A protein surface that mixes aromatic rings with charged and polar groups poses two chemical problems at once. A binder has to cover the rings closely, and it has to offer partners to the polar groups that lose their water in the process. The site considered here is such a surface on a PadR family transcriptional regulator, where tryptophan, tyrosine and histidine lie among lysine, arginine and glutamate.

The target sequence, which may represent a single domain of the protein, is: MSGCATPLDNRQERPVPFWRTPRGGQVTKSRTDLLQGTLDLLVLKTLSTGARHGWGISQRIHQMSKDVLQVNQGSLYPALHRLEQQGWIRARWGKSENNRQAKYYELTPRGRRQLDEEIENWVRLSTAVAGIVEV

The starting design is a minibinder of 64 residues: QKSPFTRRELLLMFEGVDYRADAIFRRMENNKDPEFDAAGQATIAELKALFERLAALIREAPED

A model of the two together, with the target as the first chain:
């Protein structure tokens, strides 16, 4: 399926068409898995410089990506729970600079080691995907 | 103590508490209304207590 149809305007200045649907090649499942792994890496990366509450994690991702990436809360919390279950992050309740209670997340020592591995995996994956998409 | 919920159900509830607490916190940080701030902090205290109860139930739940 393809861009045989007219190219999309800027509704998706990038990505993905949707490989739709298709059928396809069960595109939805593959895209979901890739996006989940990408979000998990980004979360670990934002926590490498210190603990953050959930909103702070999403804000940091927007900042670091210069607003190219948007993280919705419906995707963020499942990612946080996967990372906790793996033992790569942990949570604690603490107070913000404005003395308001929030739940903060931070890397565990295991999570710091895993971050390095995930960066290497991302480099390999992104190179492979770029090679395929450019064809 | 055994709960009437499966481990998967408890994990979904746990996720919801986290989402809700963060949403309230975000609104308090962006809103300068003292009445909302007081109500929001009270609600977060309740959600924190619920979080702790859910975590205990999850630790004791059998794995699916």
């Amino acid at each position: 399926m393809s861009g045989c149809a007219t190219p999309l305007d800027n509704r998706q200045e990038r990505p993905v068409p949707f490989w739709r649907t298709p059928r396809g090649g069960q595109v939805t499942k593959s895209r979901t898995d890739l996006l989940q792994g990408t979000l998990d890496l980004l979360v670990l990366k934002t926590l490498s410089t210190g603990a953050r509450h959930g909103w702070g994690i999403s804000q940091r991702i927007h900042q670091m990506s210069k607003d190219v990436l948007q993280v919705n809360q419906g995707s963020l919390y499942p990612a946080l729970h996967r990372l906790e279950q793996q033992g790569w992050i942990r949570a604690r309740w603490g107070k913000s600079e404005n003395n308001r209670q929030a739940k903060y997340y931070e890397l565990t020592p295991r999570g710091r080691r895993q971050l390095d591995e995930e960066i290497e995996n991302w480099v390999r994956l992104s190179t492979a995907v770029a090679g395929i998409v450019e064809v | 103590q055994k709960s009437p919920f499966t481990r998967r159900e408890l994990l979904l509830m746990f996720e919801g508490v986290d989402y809700r607490a963060d949403a309230i916190f975000r609104r308090m940080e962006n809103n300068k209304d003292p009445e909302f701030d007081a109500a929001g902090q009270a609600t977060i205290a309740e959600l924190k207590a619920l979080f702790e109860r859910l975590a205990a139930l999850i630790r004791e739940a059998p794995e699916d």

The binder meets the target with two helices. Helix 1 supplies most of the interface, running from the target's His81 past Tyr77 to Trp55 and Arg100, while helix 2 reaches the target's strand residues Trp93, Arg100 and Lys103. Each mutant is made from the best design so far, called the template, and is compared with it. All structures and binding outcomes here are computed predictions of the interface, and none has been measured in an experiment.

## Mutant 1: I44F

The edit I44F leaves predicted binding essentially unchanged. Ile44, on binder helix 2, only grazes the target's Trp93 and Gln101, whereas the larger phenylalanine rests against both and also reaches Ala102. The added contact brings no clear benefit, so the template keeps isoleucine.

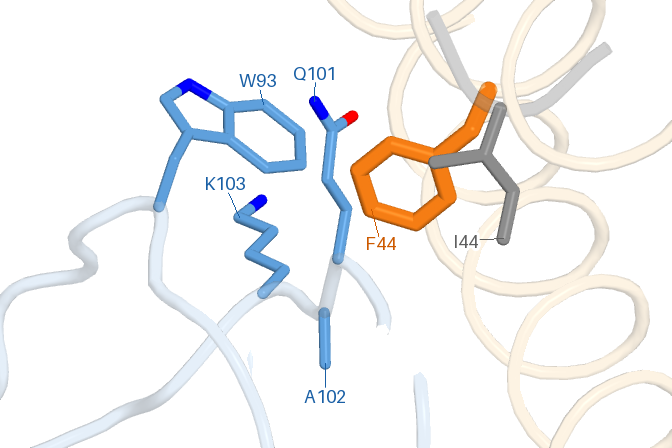
The I44F edit beside target Trp93, Gln101, Ala102 and Lys103, with the old side chain in gray, the new one in orange and target residues in blue. These views use one predicted model apiece and draw its polar contacts as dashes; only those that persist from model to model count as bonds in the text.

## Mutant 2: F25I/N31H

With F25I/N31H, predicted binding is reduced. Phe25 on binder helix 1 lies among the target's His53, Trp55, Ser96, Arg100 and Ala102, while binder Asn31 has no lasting contact. The mutant cannot be placed reliably on the target. A branched isoleucine probably fails to fill the space of the flat ring, although an effect of N31H cannot be excluded. Neither edit is kept.

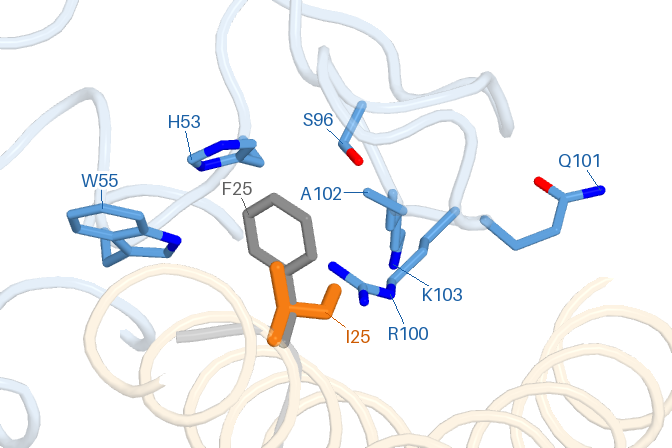
The F25I edit among target residues including His53, Trp55, Ser96, Arg100 and Ala102.

## Mutant 3: K48V/F51Y

The pair K48V/F51Y gives about the same predicted binding as the template. Both helix 2 positions still touch the target's Trp93; Val48 adds target Gln101, and Tyr51 gives up the contact that Phe51 makes with target Lys103.

The whole binder also shifts. Its Asp18 and Ala21 reach target Trp93, and its Asp22 forms a salt bridge with target Lys103, but helix 1 loses some packing against the target's Tyr77, Pro78 and His81. Gains and losses appear to cancel, and the template stands.

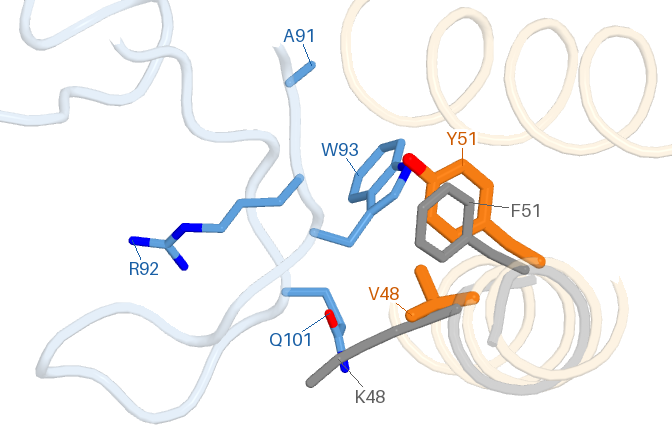
The K48V/F51Y edits near target Ala91, Arg92, Trp93 and Gln101, with the old binder laid onto the new pose.

## Mutant 4: E9Q/F14Y

Predicted binding is improved by E9Q/F14Y, both on helix 1. Binder position 9 makes no persistent contact as either glutamate or glutamine. At position 14, tyrosine preserves the packing of phenylalanine against the target's His81, and its hydroxyl adds a hydrogen bond to the target's Glu84. Gaining a polar partner without giving up the ring is the likelier explanation, though E9Q also removes a negative charge and is not tested alone. This mutant becomes the template.

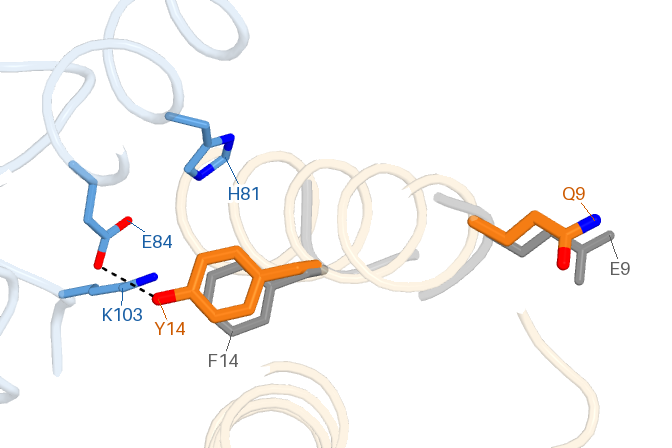
The E9Q/F14Y edits, shown with target His81, Glu84 and Lys103.

## Mutant 5: E15L

E15L greatly reduces predicted binding. In the template, Glu15 of helix 1 lies against the target's Tyr77 and Pro78; with leucine, no dependable bound arrangement emerges. Packing alone does not explain this, since leucine could in principle cover the same rings. The position may need a polar or acidic group, and the edit is dropped.

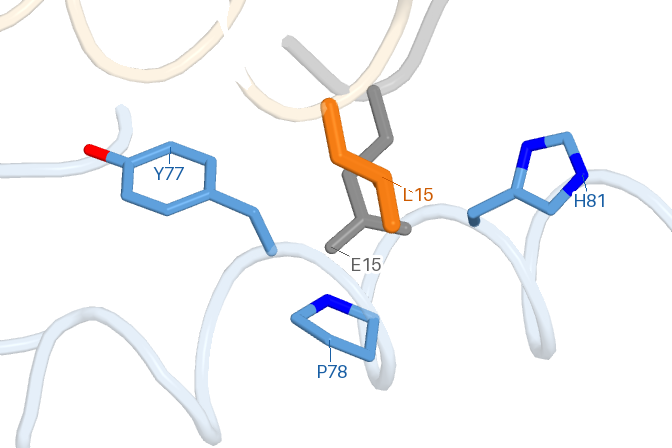
The E15L edit beside target Tyr77, Pro78 and His81.

## Mutant 6: I44Y

After I44Y, predicted binding is sharply reduced. Binder Ile44 touches the target's Trp93 in this template, and the tyrosine mutant has no convincing placement. Because phenylalanine is tolerated here, albeit in the earlier template, ring size alone is an unlikely cause. The extra hydroxyl may lack room or a hydrogen-bonding partner. Isoleucine stays.

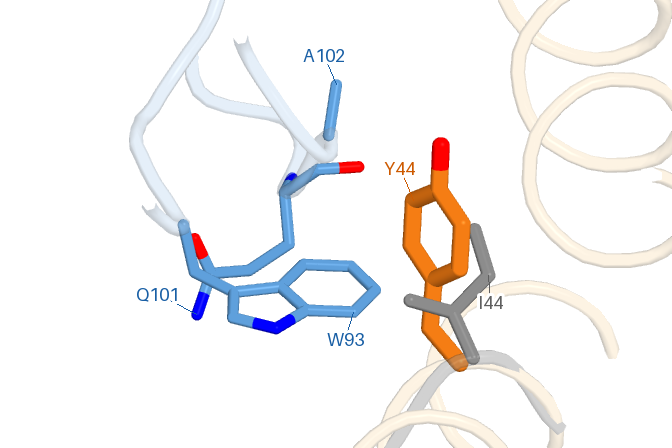
The I44Y edit near target Trp93, Gln101 and Ala102, with the mutant laid onto the template's pose.

## Mutant 7: D18E/E29D

The exchange D18E/E29D strongly reduces predicted binding. On helix 1, Asp18 touches the target's Tyr77, forms a salt bridge with its Lys103 and hydrogen bonds to its Tyr105. Binder Glu29 lies against target Trp55, hydrogen bonds to Ser96 and Asn98, and pairs with Arg100.

Both edits preserve charge, yet the mutant yields no trustworthy complex. Moving a carboxylate by one methylene group probably spoils the geometry at one or both sites. The template is retained.

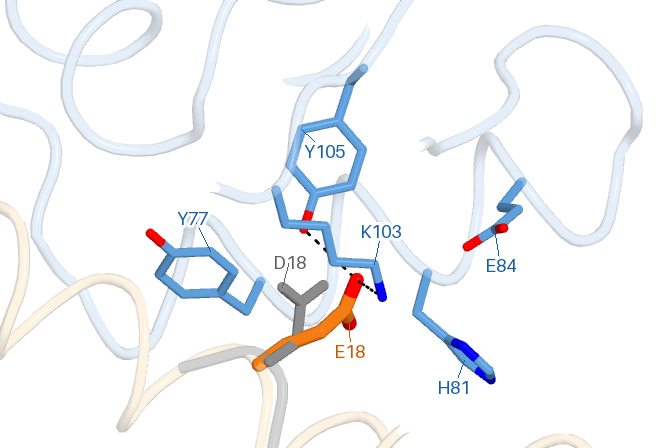
The D18E edit with target Tyr77, His81, Glu84, Lys103 and Tyr105.

## Mutant 8: E15R/D18N

For E15R/D18N, predicted binding is greatly reduced. The template's Glu15 sits against target Tyr77 and Pro78, and its Asp18 pairs with target Lys103; the mutant's contacts cannot be assigned with confidence. Asparagine is close to aspartate in size but cannot form a salt bridge, and arginine reverses the charge at position 15. Either could be responsible, and both are discarded.

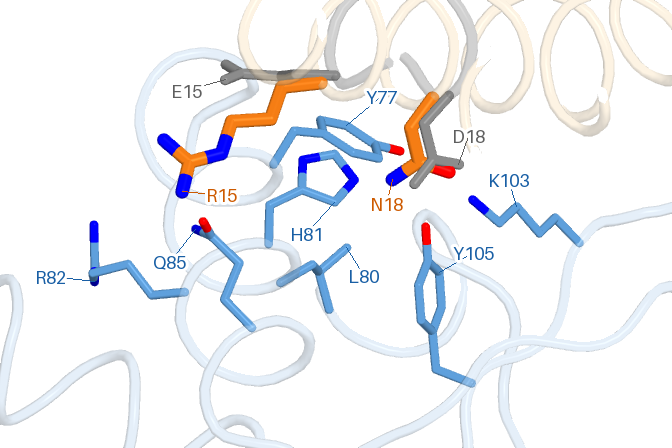
The E15R/D18N edits near target residues including Tyr77, His81, Arg82 and Lys103, with the mutant laid onto the template's pose.

## Mutant 9: F51S

F51S greatly improves predicted binding. Phe51 on helix 2 leans on the target's Lys103, whereas serine hydrogen bonds to that lysine and touches target Trp93. Nearby, binder Tyr14 gains its own hydrogen bond to Lys103, and binder Ala21 comes against Trp93. Hydrogen bonds from binder Asp18 to target Tyr105 and from binder Glu29 to target Ser96 are lost.

A plausible reading is that removing the ring lets the helices settle against Trp93 while surrounding the lysine's charged end with oxygen atoms. Ser51 joins Gln9 and Tyr14 in the template.

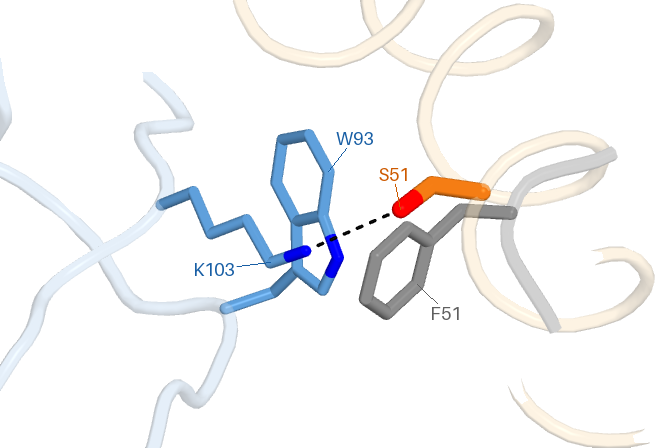
The F51S edit beside target Trp93 and Lys103.

## Mutant 10: D37S

With D37S, predicted binding is reduced. Asp37 on helix 2 forms a salt bridge with the target's Arg100. Serine makes a hydrogen bond in its place, and binder Gln41 gains contact with the same arginine. These neutral interactions apparently do not make up for the charge pair, so the template keeps aspartate.

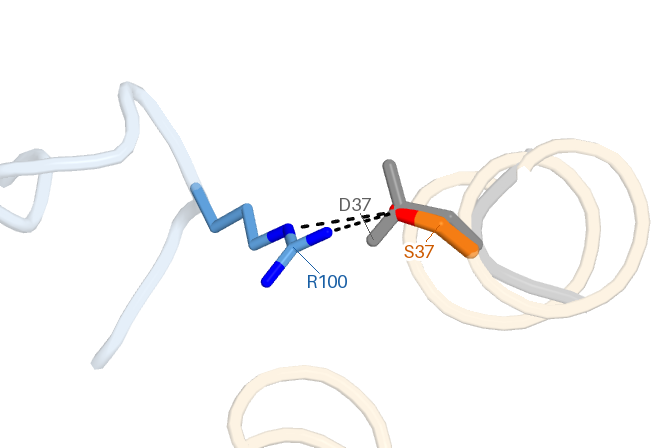
The D37S edit next to target Arg100.

## Mutant 11: D22Y/E29I

Combining the edits D22Y/E29I reduces predicted binding severely. Asp22 of helix 1 fits against the target's Gly54, Trp55 and Tyr77, hydrogen bonding to the Trp55 backbone and to Tyr77. Binder Glu29 bonds to target Asn98 and Arg100. No reliable complex is modelled for the mutant. Tyrosine is probably too bulky for the aspartate's niche, and isoleucine cannot make the glutamate's polar bonds, but their effects cannot be separated. Neither is carried forward.

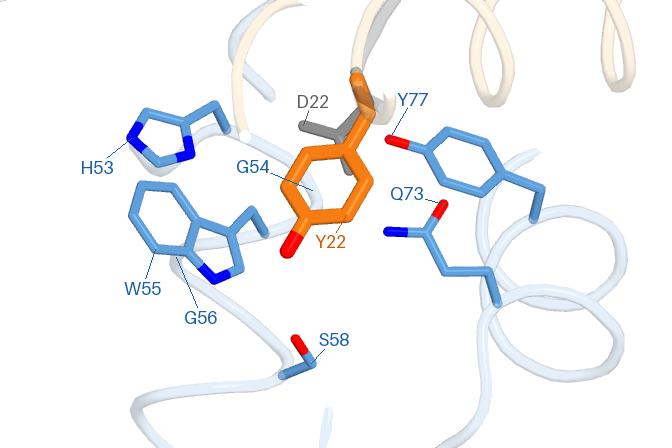
The D22Y edit among target residues including Gly54, Trp55 and Tyr77, with the mutant laid onto the template's pose.

## Mutant 12: Y19R/S51F

Predicted binding is much reduced by Y19R/S51F. On helix 1, Arg19 touches the target's Gln73 and Tyr77, as Tyr19 does. Restoring Phe51 replaces the serine's hydrogen bond to target Lys103 with packing. Binder Ala21 leaves target Trp93 and binder Tyr14 loses packing against target Glu84, while the hydrogen bonds to target Tyr105 and Ser96 return.

Undoing F51S could account for the loss by itself, so the result says little about Arg19. The template remains as it is.

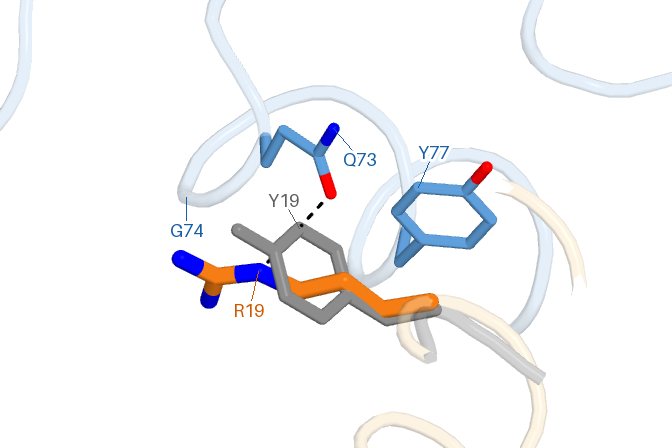
The Y19R edit beside target Gln73, Gly74 and Tyr77.

## Mutant 13: D18Y/A21S

D18Y/A21S brings a large reduction in predicted binding. In this template, binder Asp18 hydrogen bonds to target His81 and pairs with target Lys103, and binder Ala21 touches target Trp93. The mutant finds no well-defined position on the target. A large neutral ring at 18 probably disrupts the polar network, though a hydroxyl at 21 may also suit the tryptophan poorly. Both edits are set aside.

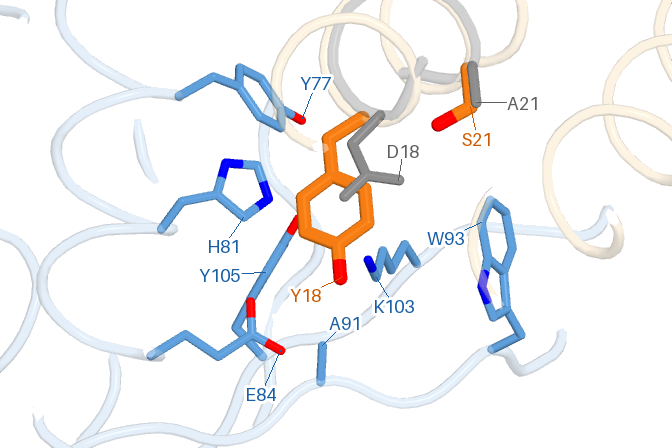
The D18Y/A21S edits near target residues including Tyr77, His81, Trp93 and Lys103, with the mutant laid onto the template's pose.

## Mutant 14: K48R

With K48R, predicted binding is strongly reduced. Lys48 of helix 2 lies along the target's Trp93 and Gln101, and the arginine mutant cannot be positioned with any certainty. Charge is conserved, and valine is tolerated here alongside F51Y in an earlier template, so the broad guanidinium group may simply fit badly. The contacts do not settle the cause. Lysine is kept.

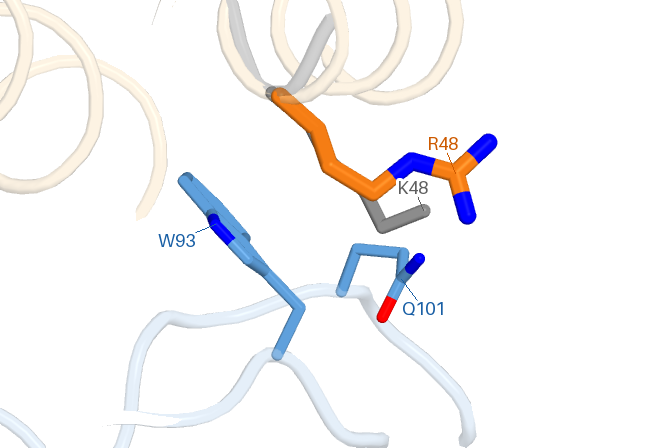
The K48R edit near target Trp93 and Gln101, with the mutant laid onto the template's pose.

## Mutant 15: E15D/N30E

The helix 1 edits E15D/N30E improve predicted binding. Binder Glu15 rests against the target's Pro78 and His81; the shorter aspartate keeps the proline contact and hydrogen bonds to the histidine. Binder position 30 touches target Trp55 before and after, and binder Leu11 loses contact with target Gln85.

The new hydrogen bond is a reasonable explanation, consistent with the poor result for leucine at 15. Glu30 may also help by adding negative charge near a site with basic residues. Both edits enter the template.

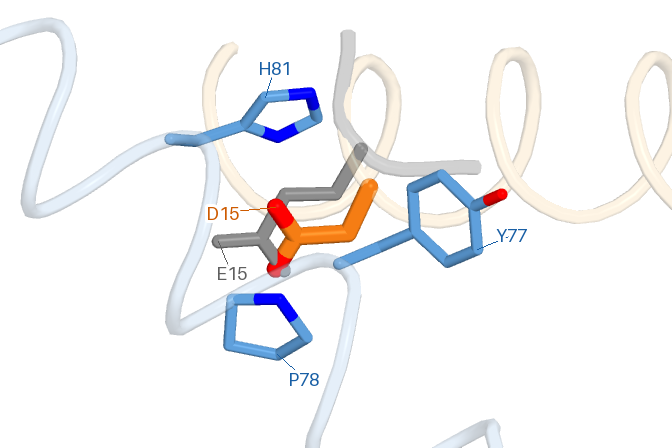
The E15D edit with target Tyr77, Pro78 and His81.

## Mutant 16: D18L

D18L reduces predicted binding by a wide margin. Leucine touches the target's Tyr77, Trp93 and Lys103, but lacks the aspartate's hydrogen bond to His81 and salt bridge with Lys103. Binder Leu11 and Asp15 gain packing against target His81 and Tyr77, respectively. Meanwhile, binder Arg7 and Tyr14 lose their hydrogen bonds to target Gln85 and Glu84, and binder Ala21 parts from Trp93.

This edit isolates position 18, and suggests that nonpolar contact cannot replace its carboxylate. Aspartate remains.

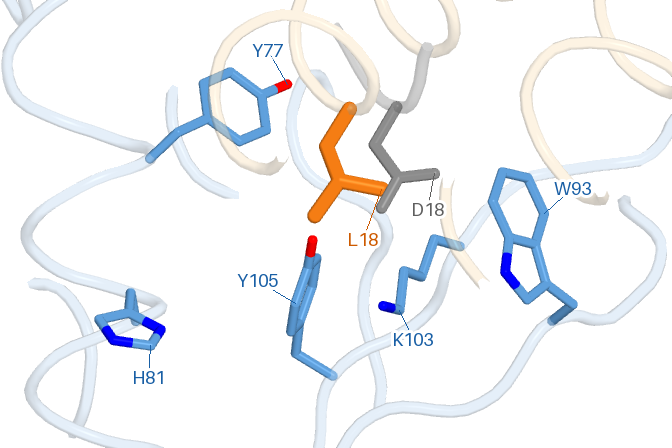
The D18L edit among target Tyr77, His81, Trp93, Lys103 and Tyr105.

## Mutant 17: R26K

Predicted binding is practically unaltered by R26K. Arginine and lysine at this helix 1 position both lie against the target's Trp55, and either long, positively charged side chain seems to serve. The template keeps Arg26.

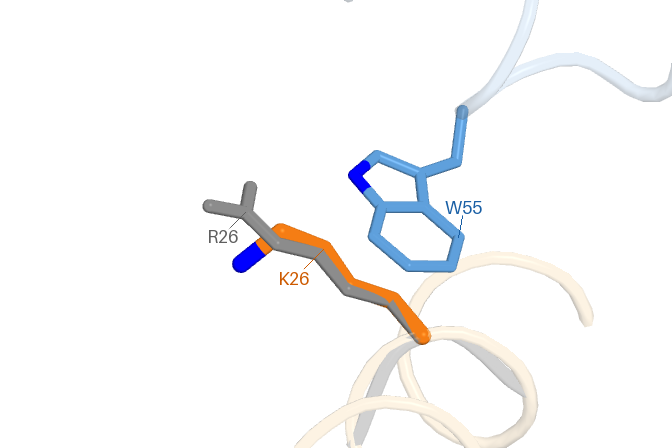
The R26K edit beside target Trp55.

## The resulting design

The best design is mutant 15, which carries E9Q/F14Y/E15D/N30E/F51S relative to the start. Its predicted binding is greatly improved over the starting design, and its interface is modelled with confidence.

Its sequence is: QKSPFTRRQLLLMYDGVDYRADAIFRRMEENKDPEFDAAGQATIAELKALSERLAALIREAPED

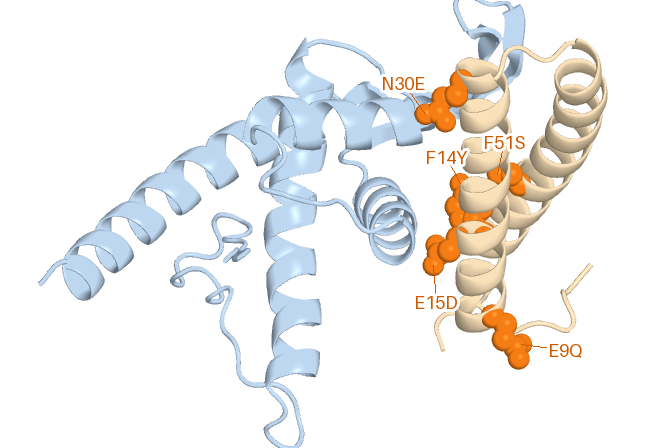
The whole final complex, with the target in pale blue, the binder in pale orange and the side chains that differ from the start as orange spheres.

Against this target, the predictions favor acidic side chains of the right reach along the binder's contact face. Asp18 engages target His81 and Lys103, Asp15 bonds to His81, and Asp37 pairs with target Arg100; a single edit that removes the acid at any of these positions reduces predicted binding. Binder Asp22, at the target's Trp55 backbone and Tyr77, and binder Glu29, at its Asn98 and Arg100, also appear important, although they are changed only alongside other residues.

Among the acids, the predictions favor binder rings with particular partners: Phe25 against target His53 and Trp55, and Tyr14 against target His81 with its hydroxyl reaching Glu84 and Lys103. At binder position 51 they strongly prefer a small, polar serine to phenylalanine. They argue against replacing the interface acids with hydrophobic residues, against tyrosine at binder position 44 or arginine at 48, and against assuming that an edit is safe because it conserves charge.